# Nanobody recognition of a Limosilactobacillus cold shock domain

The target was a cold shock domain-containing protein from Limosilactobacillus.

Target sequence: MLTGTVKQYDQQKGWGFISIPHEPAVYVHARGIMPYDRHELRSGDRVSLVVIQGKRGPQAARVKIIR

Starting nanobody sequence: EVQLVESGGGLVQPGGSLRLSCAASGFTFDGYYMYWVRQAPGKGLEWVATILARLTLTYYVDSVKGRFTISRDNAKKSLYLQMNSLRAEDTAVYYCARSGVSDDDSSGPGYYIDYRGQGTLVTVSS

The two are predicted to dock like this:
Amino acid sequence: MLTGTVKQYDQQKGWGFISIPHEPAVYVHARGIMPYDRHELRSGDRVSLVVIQGKRGPQAARVKIIR
Amino acid sequence: EVQLVESGGGLVQPGGSLRLSCAASGFTFDGYYMYWVRQAPGKGLEWVATILARLTLTYYVDSVKGRFTISRDNAKKSLYLQMNSLRAEDTAVYYCARSGVSDDDSSGPGYYIDYRGQGTLVTVSS
Repeated sequence: MLTGTVKQYDQQKGWGFISIPHEPAVYVHARGIMPYDRHELRSGDRVSLVVIQGKRGPQAARVKIIR
Repeated sequence: EVQLVESGGGLVQPGGSLRLSCAASGFTFDGYYMYWVRQAPGKGLEWVATILARLTLTYYVDSVKGRFTISRDNAKKSLYLQMNSLRAEDTAVYYCARSGVSDDDSSGPGYYIDYRGQGTLVTVSS
């Protein structure tokens, strides 16, 4: 489980990017965000996540806002 | 200019091992995820393995888990694939590939392969 910061997330498009220390920003799709947090995710939020291999490369999963 | 040059392919018997290398130049190597992909004769391109830029996280297609190991040496700008317990179905041209999206790109979703090398042929045959 990693910690990252939401770089940007577009609620209308349902995707964005999460900054992880020492790595390129990781792609996140709405499906990778825990349902409770899916509509609350905003730039600057601290999150917990895992990185998985998606069809288009690494992407964030199990994303949860750290409150 | 981005260059990726693969080497280490050859003919090997089933159960054998090979180590593939990829020399990278023309870009900030430690800023990119890297992949190994392969193309078997008459088939499409298959993703084999991914390695993150600096974290020691690696990912593999199920058919190679436990047999193949991706690694990188950022100081030498090199990517590697150690292939053990080779099988006939591993016969393919193997390509070193760079992820297409950097961490500051706000232009769209996801990652893709933007550069790959010429490939190195691995033949697994009795």

All structures and binding outcomes described here were predicted by computation, and none was measured in an assay.

## CDR1 and the neighbouring loops

In the first trial, variant Y33A behaved in the prediction as a severely compromised binder relative to its parent, the starting design. The binder's Y33, in CDR1, had rested against target P24 and P58 and hydrogen-bonded to the P24 backbone. With alanine there, no reliable complex emerged. Aromatic rings pair well with proline rings, and a methyl group probably could replace neither that surface nor the polar contact. Tyrosine was retained.

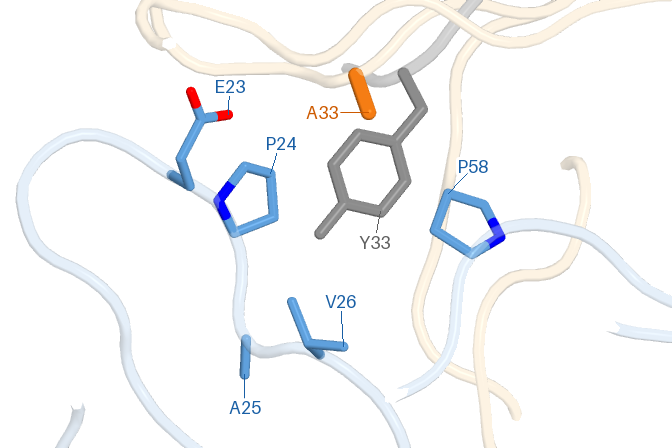
Y33A beside target E23, P24, A25, V26 and P58, with the old side chain in gray, the new one in orange and target residues in blue. Dashes in these pictures mark polar contacts in a single prediction; the text counts only contacts that most of the models share.

The Y35F variant was expected to bind on par with the parent. Both rings at this CDR1 position lay against target P58, and in the variant the binder's Y111 also reached that proline. The hydroxyl of Y35 had formed no hydrogen bond to the target, which may explain why removing it mattered so little. The edit was not carried forward.

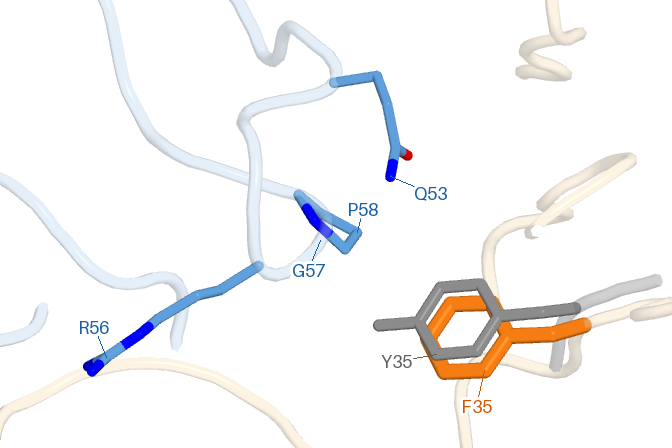
Y35F with target Q53, R56, G57 and P58.

The next trial concerned G110F, which tended to worsen predicted binding. Glycine at this CDR3 position had only grazed target R56, and the variant could not be placed on the target with confidence. The loop may have needed glycine's backbone freedom or lacked room for a ring, but the contacts did not distinguish these explanations. The parent was unchanged.

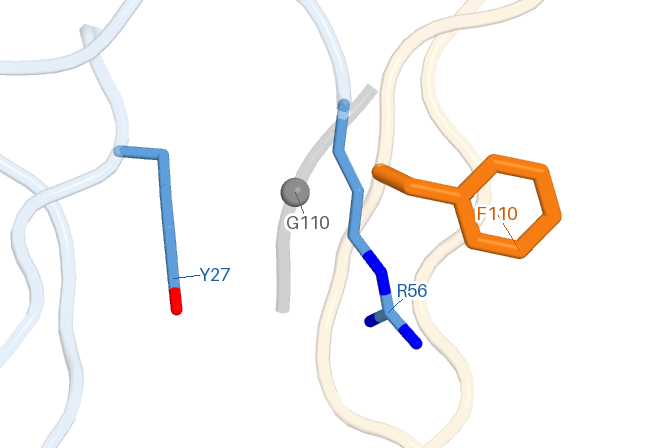
G110F near target Y27 and R56.

Variant A53S was modelled as a greatly weakened binder and was set aside. In CDR2, A53 had touched target P24 while its backbone hydrogen-bonded to target E23. Serine could in principle have made the same backbone bond, yet no dependable binding mode was found. Its hydroxyl may have been hard to accommodate in such close quarters.

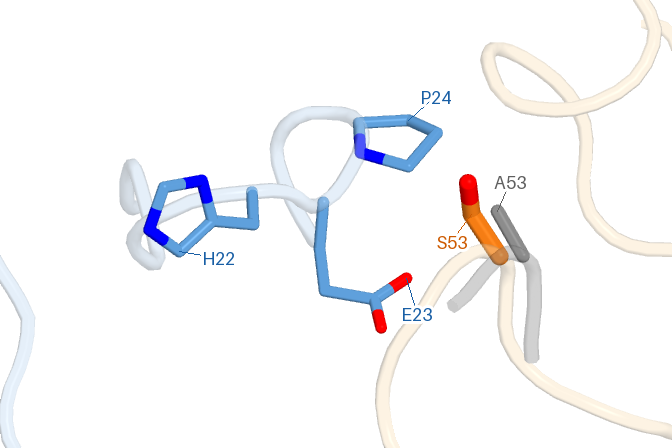
A53S alongside target H22, E23 and P24.

The L52Y variant was predicted to bind more weakly than the parent, so leucine stayed. This CDR2 side chain had lain against target E23, the glutamate that also engaged the backbone of binder residues 53 to 55. The tyrosine variant had no well-defined complex. A longer, rigid side chain plausibly crowded this cluster of hydrogen bonds.

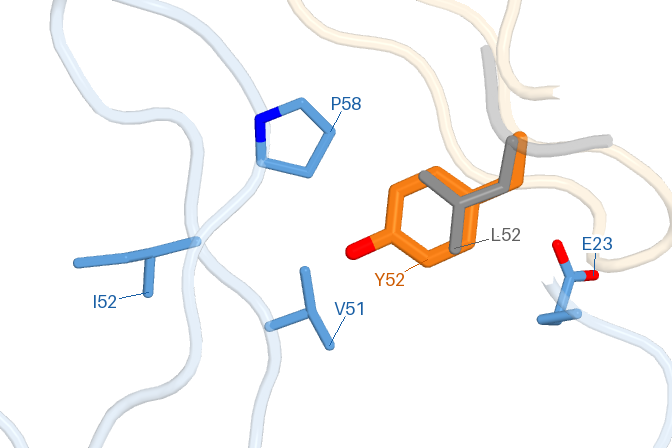
L52Y with target E23, V51, I52 and P58.

Next came G31R, which tended to leave computed binding alone. At this CDR1 position, glycine and arginine alike made only glancing contact with target P24. Tolerance of so large a change in size and charge suggested a site at the rim of the interface. The edit was not adopted.

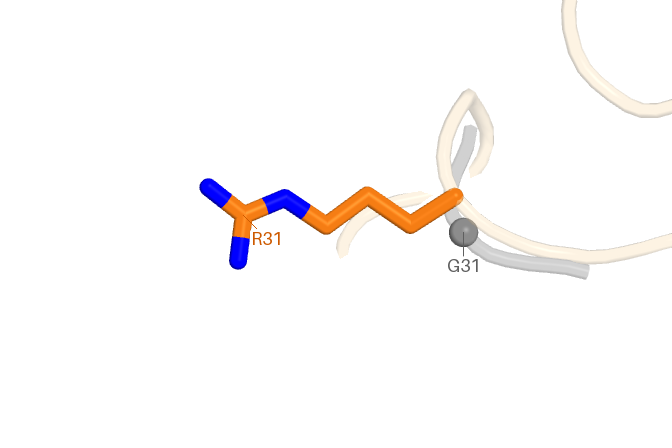
G31R, with no target residue close enough to be drawn.

Variant Y33W behaved in the model as an improved binder and became the parent. Tryptophan preserved the contacts with target P24 and P58 and added one with V26, while a hydrogen bond to target E23 replaced the one to the P24 backbone. The indole offered a broader nonpolar face and an NH donor suited to a glutamate. Together with the alanine result, this suggested that the site rewarded a large ring able to make a polar contact.

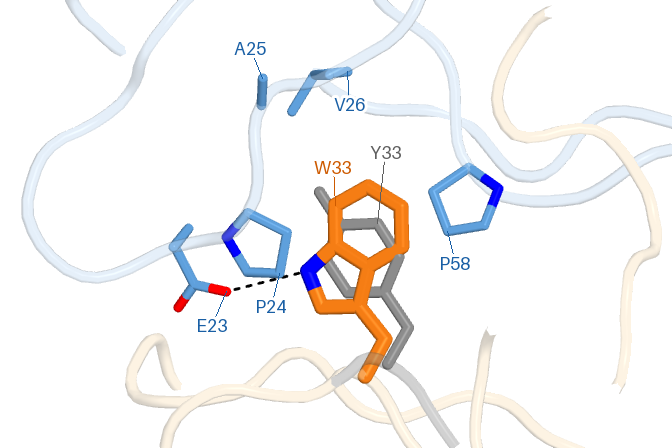
Y33W among target E23, P24, A25, V26 and P58.

## Around target R56, E23 and Q53

The Y111G variant was expected to show weaker binding than the new parent and was dropped. In CDR3, Y111 had leaned on target R56, a pairing in which an aromatic ring can complement both the aliphatic stem and the charged end of arginine. Glycine left the binder's placement uncertain. Loss of that surface, added loop flexibility or both could have been responsible.

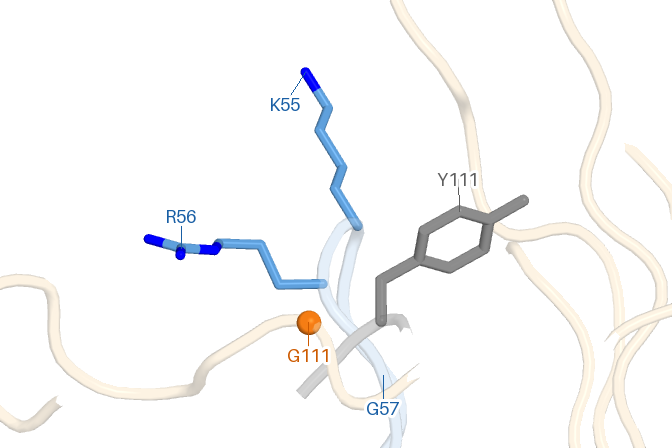
Y111G beside target K55, R56 and G57.

The following trial examined L52H, which sharply worsened predicted binding and was rejected. Where leucine had rested on target E23, histidine yielded no trustworthy complex. Being near a glutamate was apparently not enough to make a potential hydrogen-bond donor useful. Like tyrosine, histidine put a flat, partly polar ring where a branched aliphatic group seemed to fit.

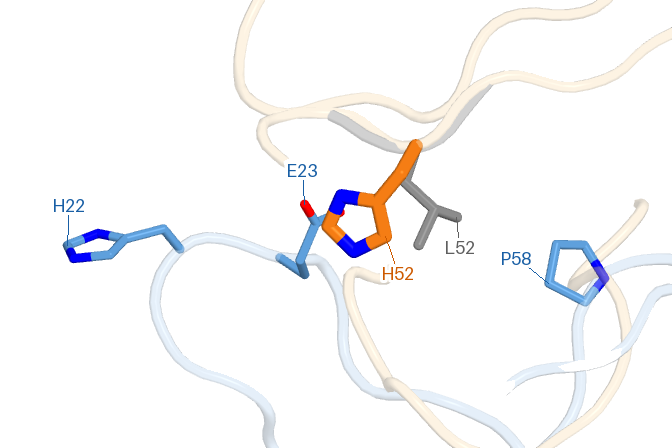
L52H, with the variant laid onto the earlier design's pose, near target H22, E23 and P58.

Variant A53G was computed to be a severely compromised binder, and alanine was kept. In this parent, A53 engaged target E23 through a backbone hydrogen bond, but the glycine variant settled into no convincing orientation. Since both adding a hydroxyl and removing the methyl group were costly, crowding alone was an inadequate explanation. Alanine may have combined small size with enough conformational restraint to keep the CDR2 backbone facing the glutamate.

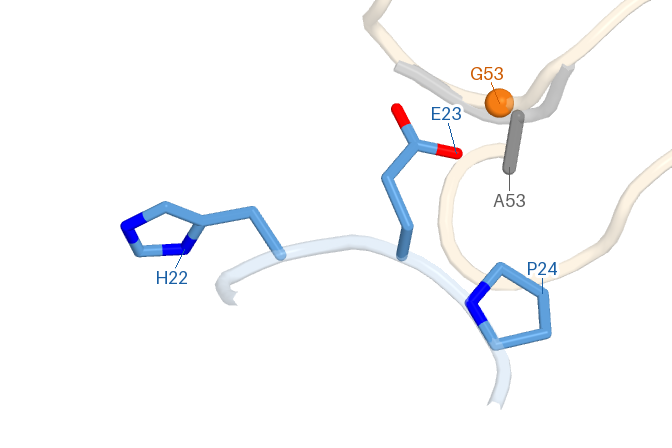
A53G with target H22, E23 and P24.

The L55I variant was predicted to bind about as well as the parent. Isoleucine reproduced the interactions of this CDR2 leucine, touching target L2 and E23 and keeping the backbone hydrogen bond to E23. The position seemed indifferent to where a hydrophobic side chain of this size branched. The parent retained leucine.

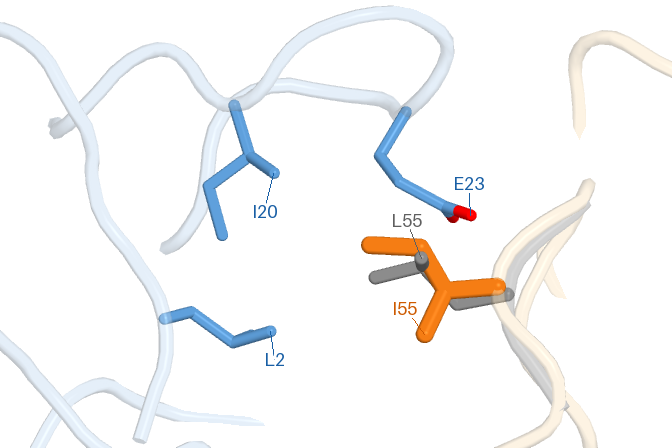
L55I near target L2, I20 and E23.

Another trial introduced L57V, which tended to weaken modelled binding and was not kept. The binder's L57, in CDR2, had made only marginal contact with target L2, yet valine gave no reliable bound arrangement. The contacts did not explain this result, although an effect on the shape of CDR2 was possible.

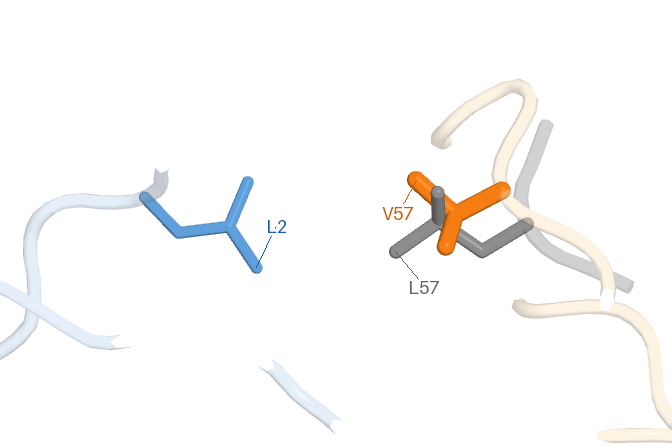
L57V beside target L2.

Variant T50H behaved in the prediction as a far poorer binder and was discarded. Threonine at this CDR2 position had hydrogen-bonded to target Q53 and touched P58, using both its polar and nonpolar character. No confident placement was obtained with histidine. An imidazole can also form hydrogen bonds, but its bulk and geometry probably did not suit the space threonine had occupied.

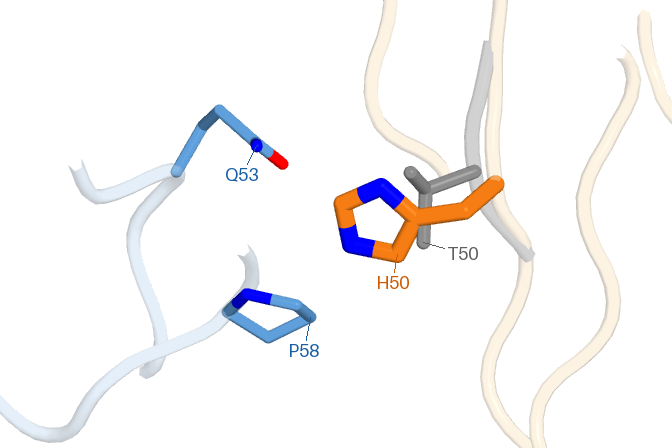
T50H with target Q53 and P58.

The L52K variant was expected to bind much more weakly than the parent, which again stayed as it was. Leucine's contact with target E23 might have suggested an opportunity for a salt bridge, but lysine produced no credible complex. With tyrosine, histidine and lysine all disfavored, the likeliest reading was that position 52 depended on leucine's shape and nonpolar surface more than on complementing the nearby charge.

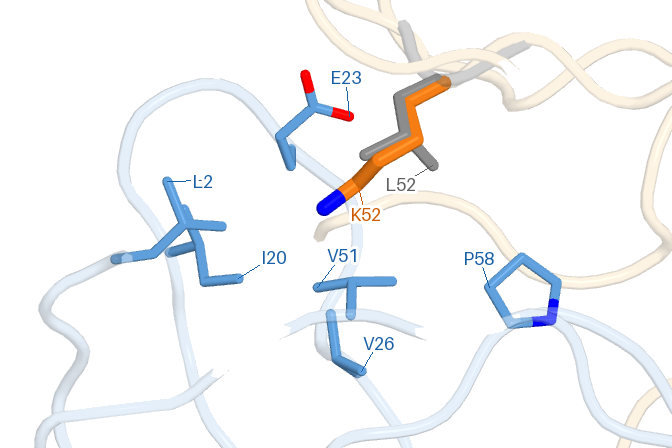
L52K, with the variant laid onto the earlier design's pose, among target L2, I20, E23, V26, V51 and P58.

## CDR3 and CDR1 along the target's strands

The next edit was P109Y, which tended to improve predicted binding and joined W33 in the parent. Proline at this CDR3 position had contacted target Y27, whereas tyrosine lay against W15 and R56 as well. Exposed aromatic side chains and arginine are all good partners for a phenol ring, so the gain probably came from covering more of this surface. Any rigidity supplied by proline appeared dispensable.

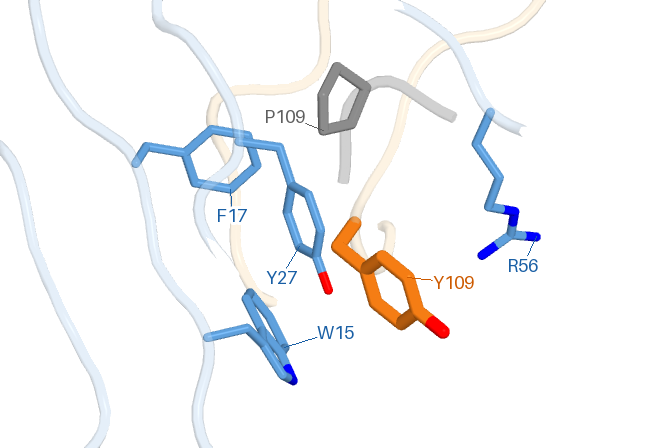
P109Y, with the old binder laid onto the new pose, beside target W15, F17, Y27 and R56.

Variant S102F was modelled as a binder equivalent to the parent and was not carried forward. Serine in this part of CDR3 had scarcely reached target F17, and phenylalanine engaged it no more closely. An added aromatic ring apparently offered little unless the loop held it against a partner.

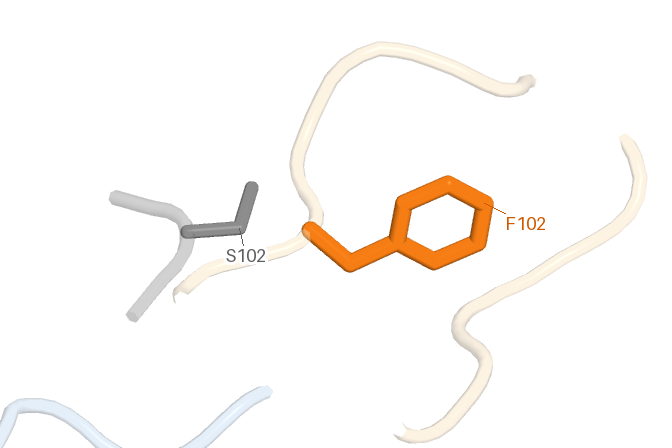
S102F, with the old binder laid onto the new pose and no target residue near enough to be drawn.

The D105I variant was predicted to show much stronger binding than the parent and replaced it. Aspartate at this CDR3 position had formed a hydrogen bond to target Q8. Isoleucine bonded to Q8 through its backbone and nestled among target Q8, Y9, D10, K13, W15, G16 and F17. Nearby, binder S102 came to rest on target F17 and binder D103 on target K7, although binder Y111 lost a backbone hydrogen bond with target R56. A branched hydrocarbon probably suited this aromatic-rich patch far better than a carboxylate, which is costly to remove from water and could have been repelled by target D10.

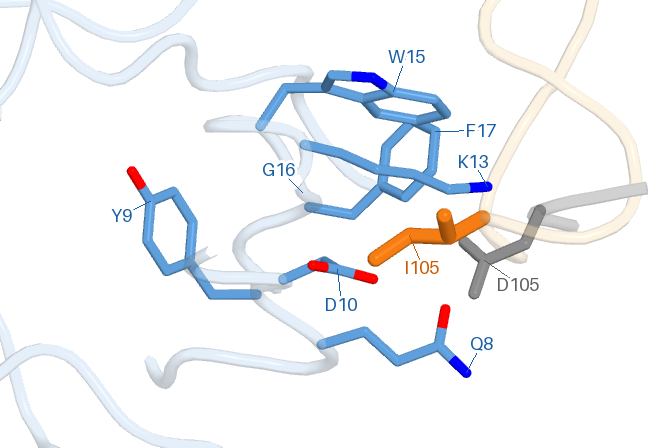
D105I among target Q8, Y9, D10, K13, W15, G16 and F17.

Then came D103Y, which greatly worsened computed binding and was rejected. This CDR3 aspartate had lain against target K7 and formed a salt bridge with it, whereas tyrosine contacted target F17 instead. Elsewhere, binder S102 lost target F17, binder T50 lost target P58, and binder I105 lost its backbone bond to target Q8. The charge pair may therefore have helped to position the binder, a role that a new aromatic contact did not fill.

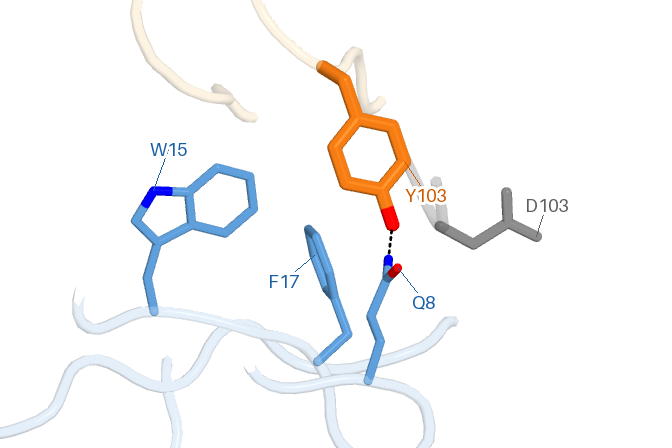
D103Y, with the old binder laid onto the new pose, near target Q8, W15 and F17.

Variant W33F behaved in the model as a severely compromised binder, and tryptophan was retained. Phenylalanine still met target P24 and P58, but gave up the contacts with A25 and V26 and the hydrogen bond to E23. In CDR3, S102 and I105 also lost contact with target F17, and Y109 with target W15. A smaller ring without a donor seemed to alter how the whole binder sat, although this edit could not separate the effect of size from that of hydrogen bonding.

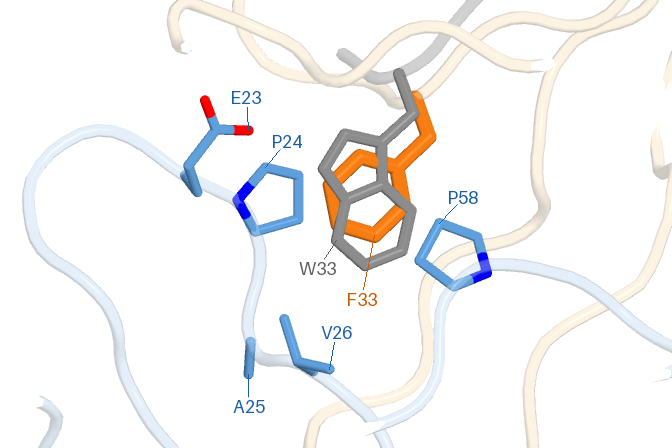
W33F with target E23, P24, A25, V26 and P58.

## The interface as a whole

The best design in the series carried Y33W, D105I and P109Y. It was predicted to bind far better than the starting design, and its interface was modelled with confidence.

Final nanobody sequence: EVQLVESGGGLVQPGGSLRLSCAASGFTFDGYWMYWVRQAPGKGLEWVATILARLTLTYYVDSVKGRFTISRDNAKKSLYLQMNSLRAEDTAVYYCARSGVSDDISSGYGYYIDYRGQGTLVTVSS

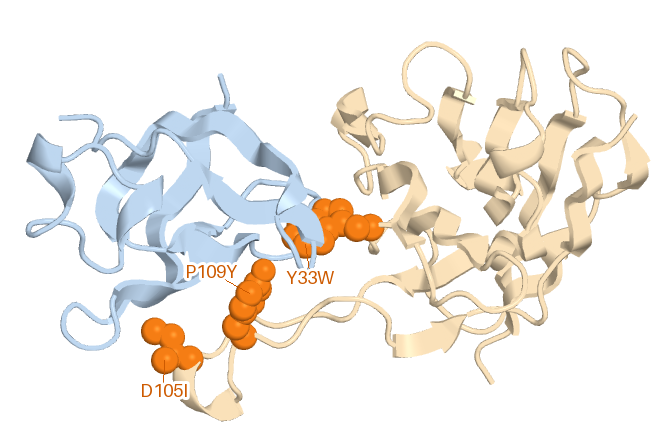
The whole final complex, with the target in pale blue, the binder in pale orange and the side chains that differ from the start as orange spheres.

Around target E23, P24 and P58, the predictions favored a large, hydrogen-bonding aromatic residue at binder position 33, with tryptophan the best of those tried. Beside it they favored a closely fitted CDR2, with a small polar T50 facing target Q53, an aliphatic L52, and A53 in the stretch of backbone that bonded to target E23. Binder W47 and Y59 also contacted the target strand bearing Q53, but their importance was not tested.

In CDR3, the predictions favored a branched hydrophobic residue at 105 against target W15 and F17, an aromatic ring at 109 against target W15, Y27 and R56, and an acidic residue at 103 paired with target K7. They also favored keeping binder Y111, which in the final complex lay against target Y27, R56, G57 and P58 and hydrogen-bonded to the target backbone.

The changes to avoid in the binder, on these predictions, were a smaller side chain at 33, bulky rings at 50 or 110, polar rings or a positive charge at 52, serine or glycine at 53, shortening at 57, and loss of the acid at 103 or the ring at 111. The edits tried at 31, 35, 55 and 102 were tolerated without benefit. Added nonpolar surface was favored where it met the target's aromatic and proline-lined patches while leaving the polar contacts to target E23 and K7 in place.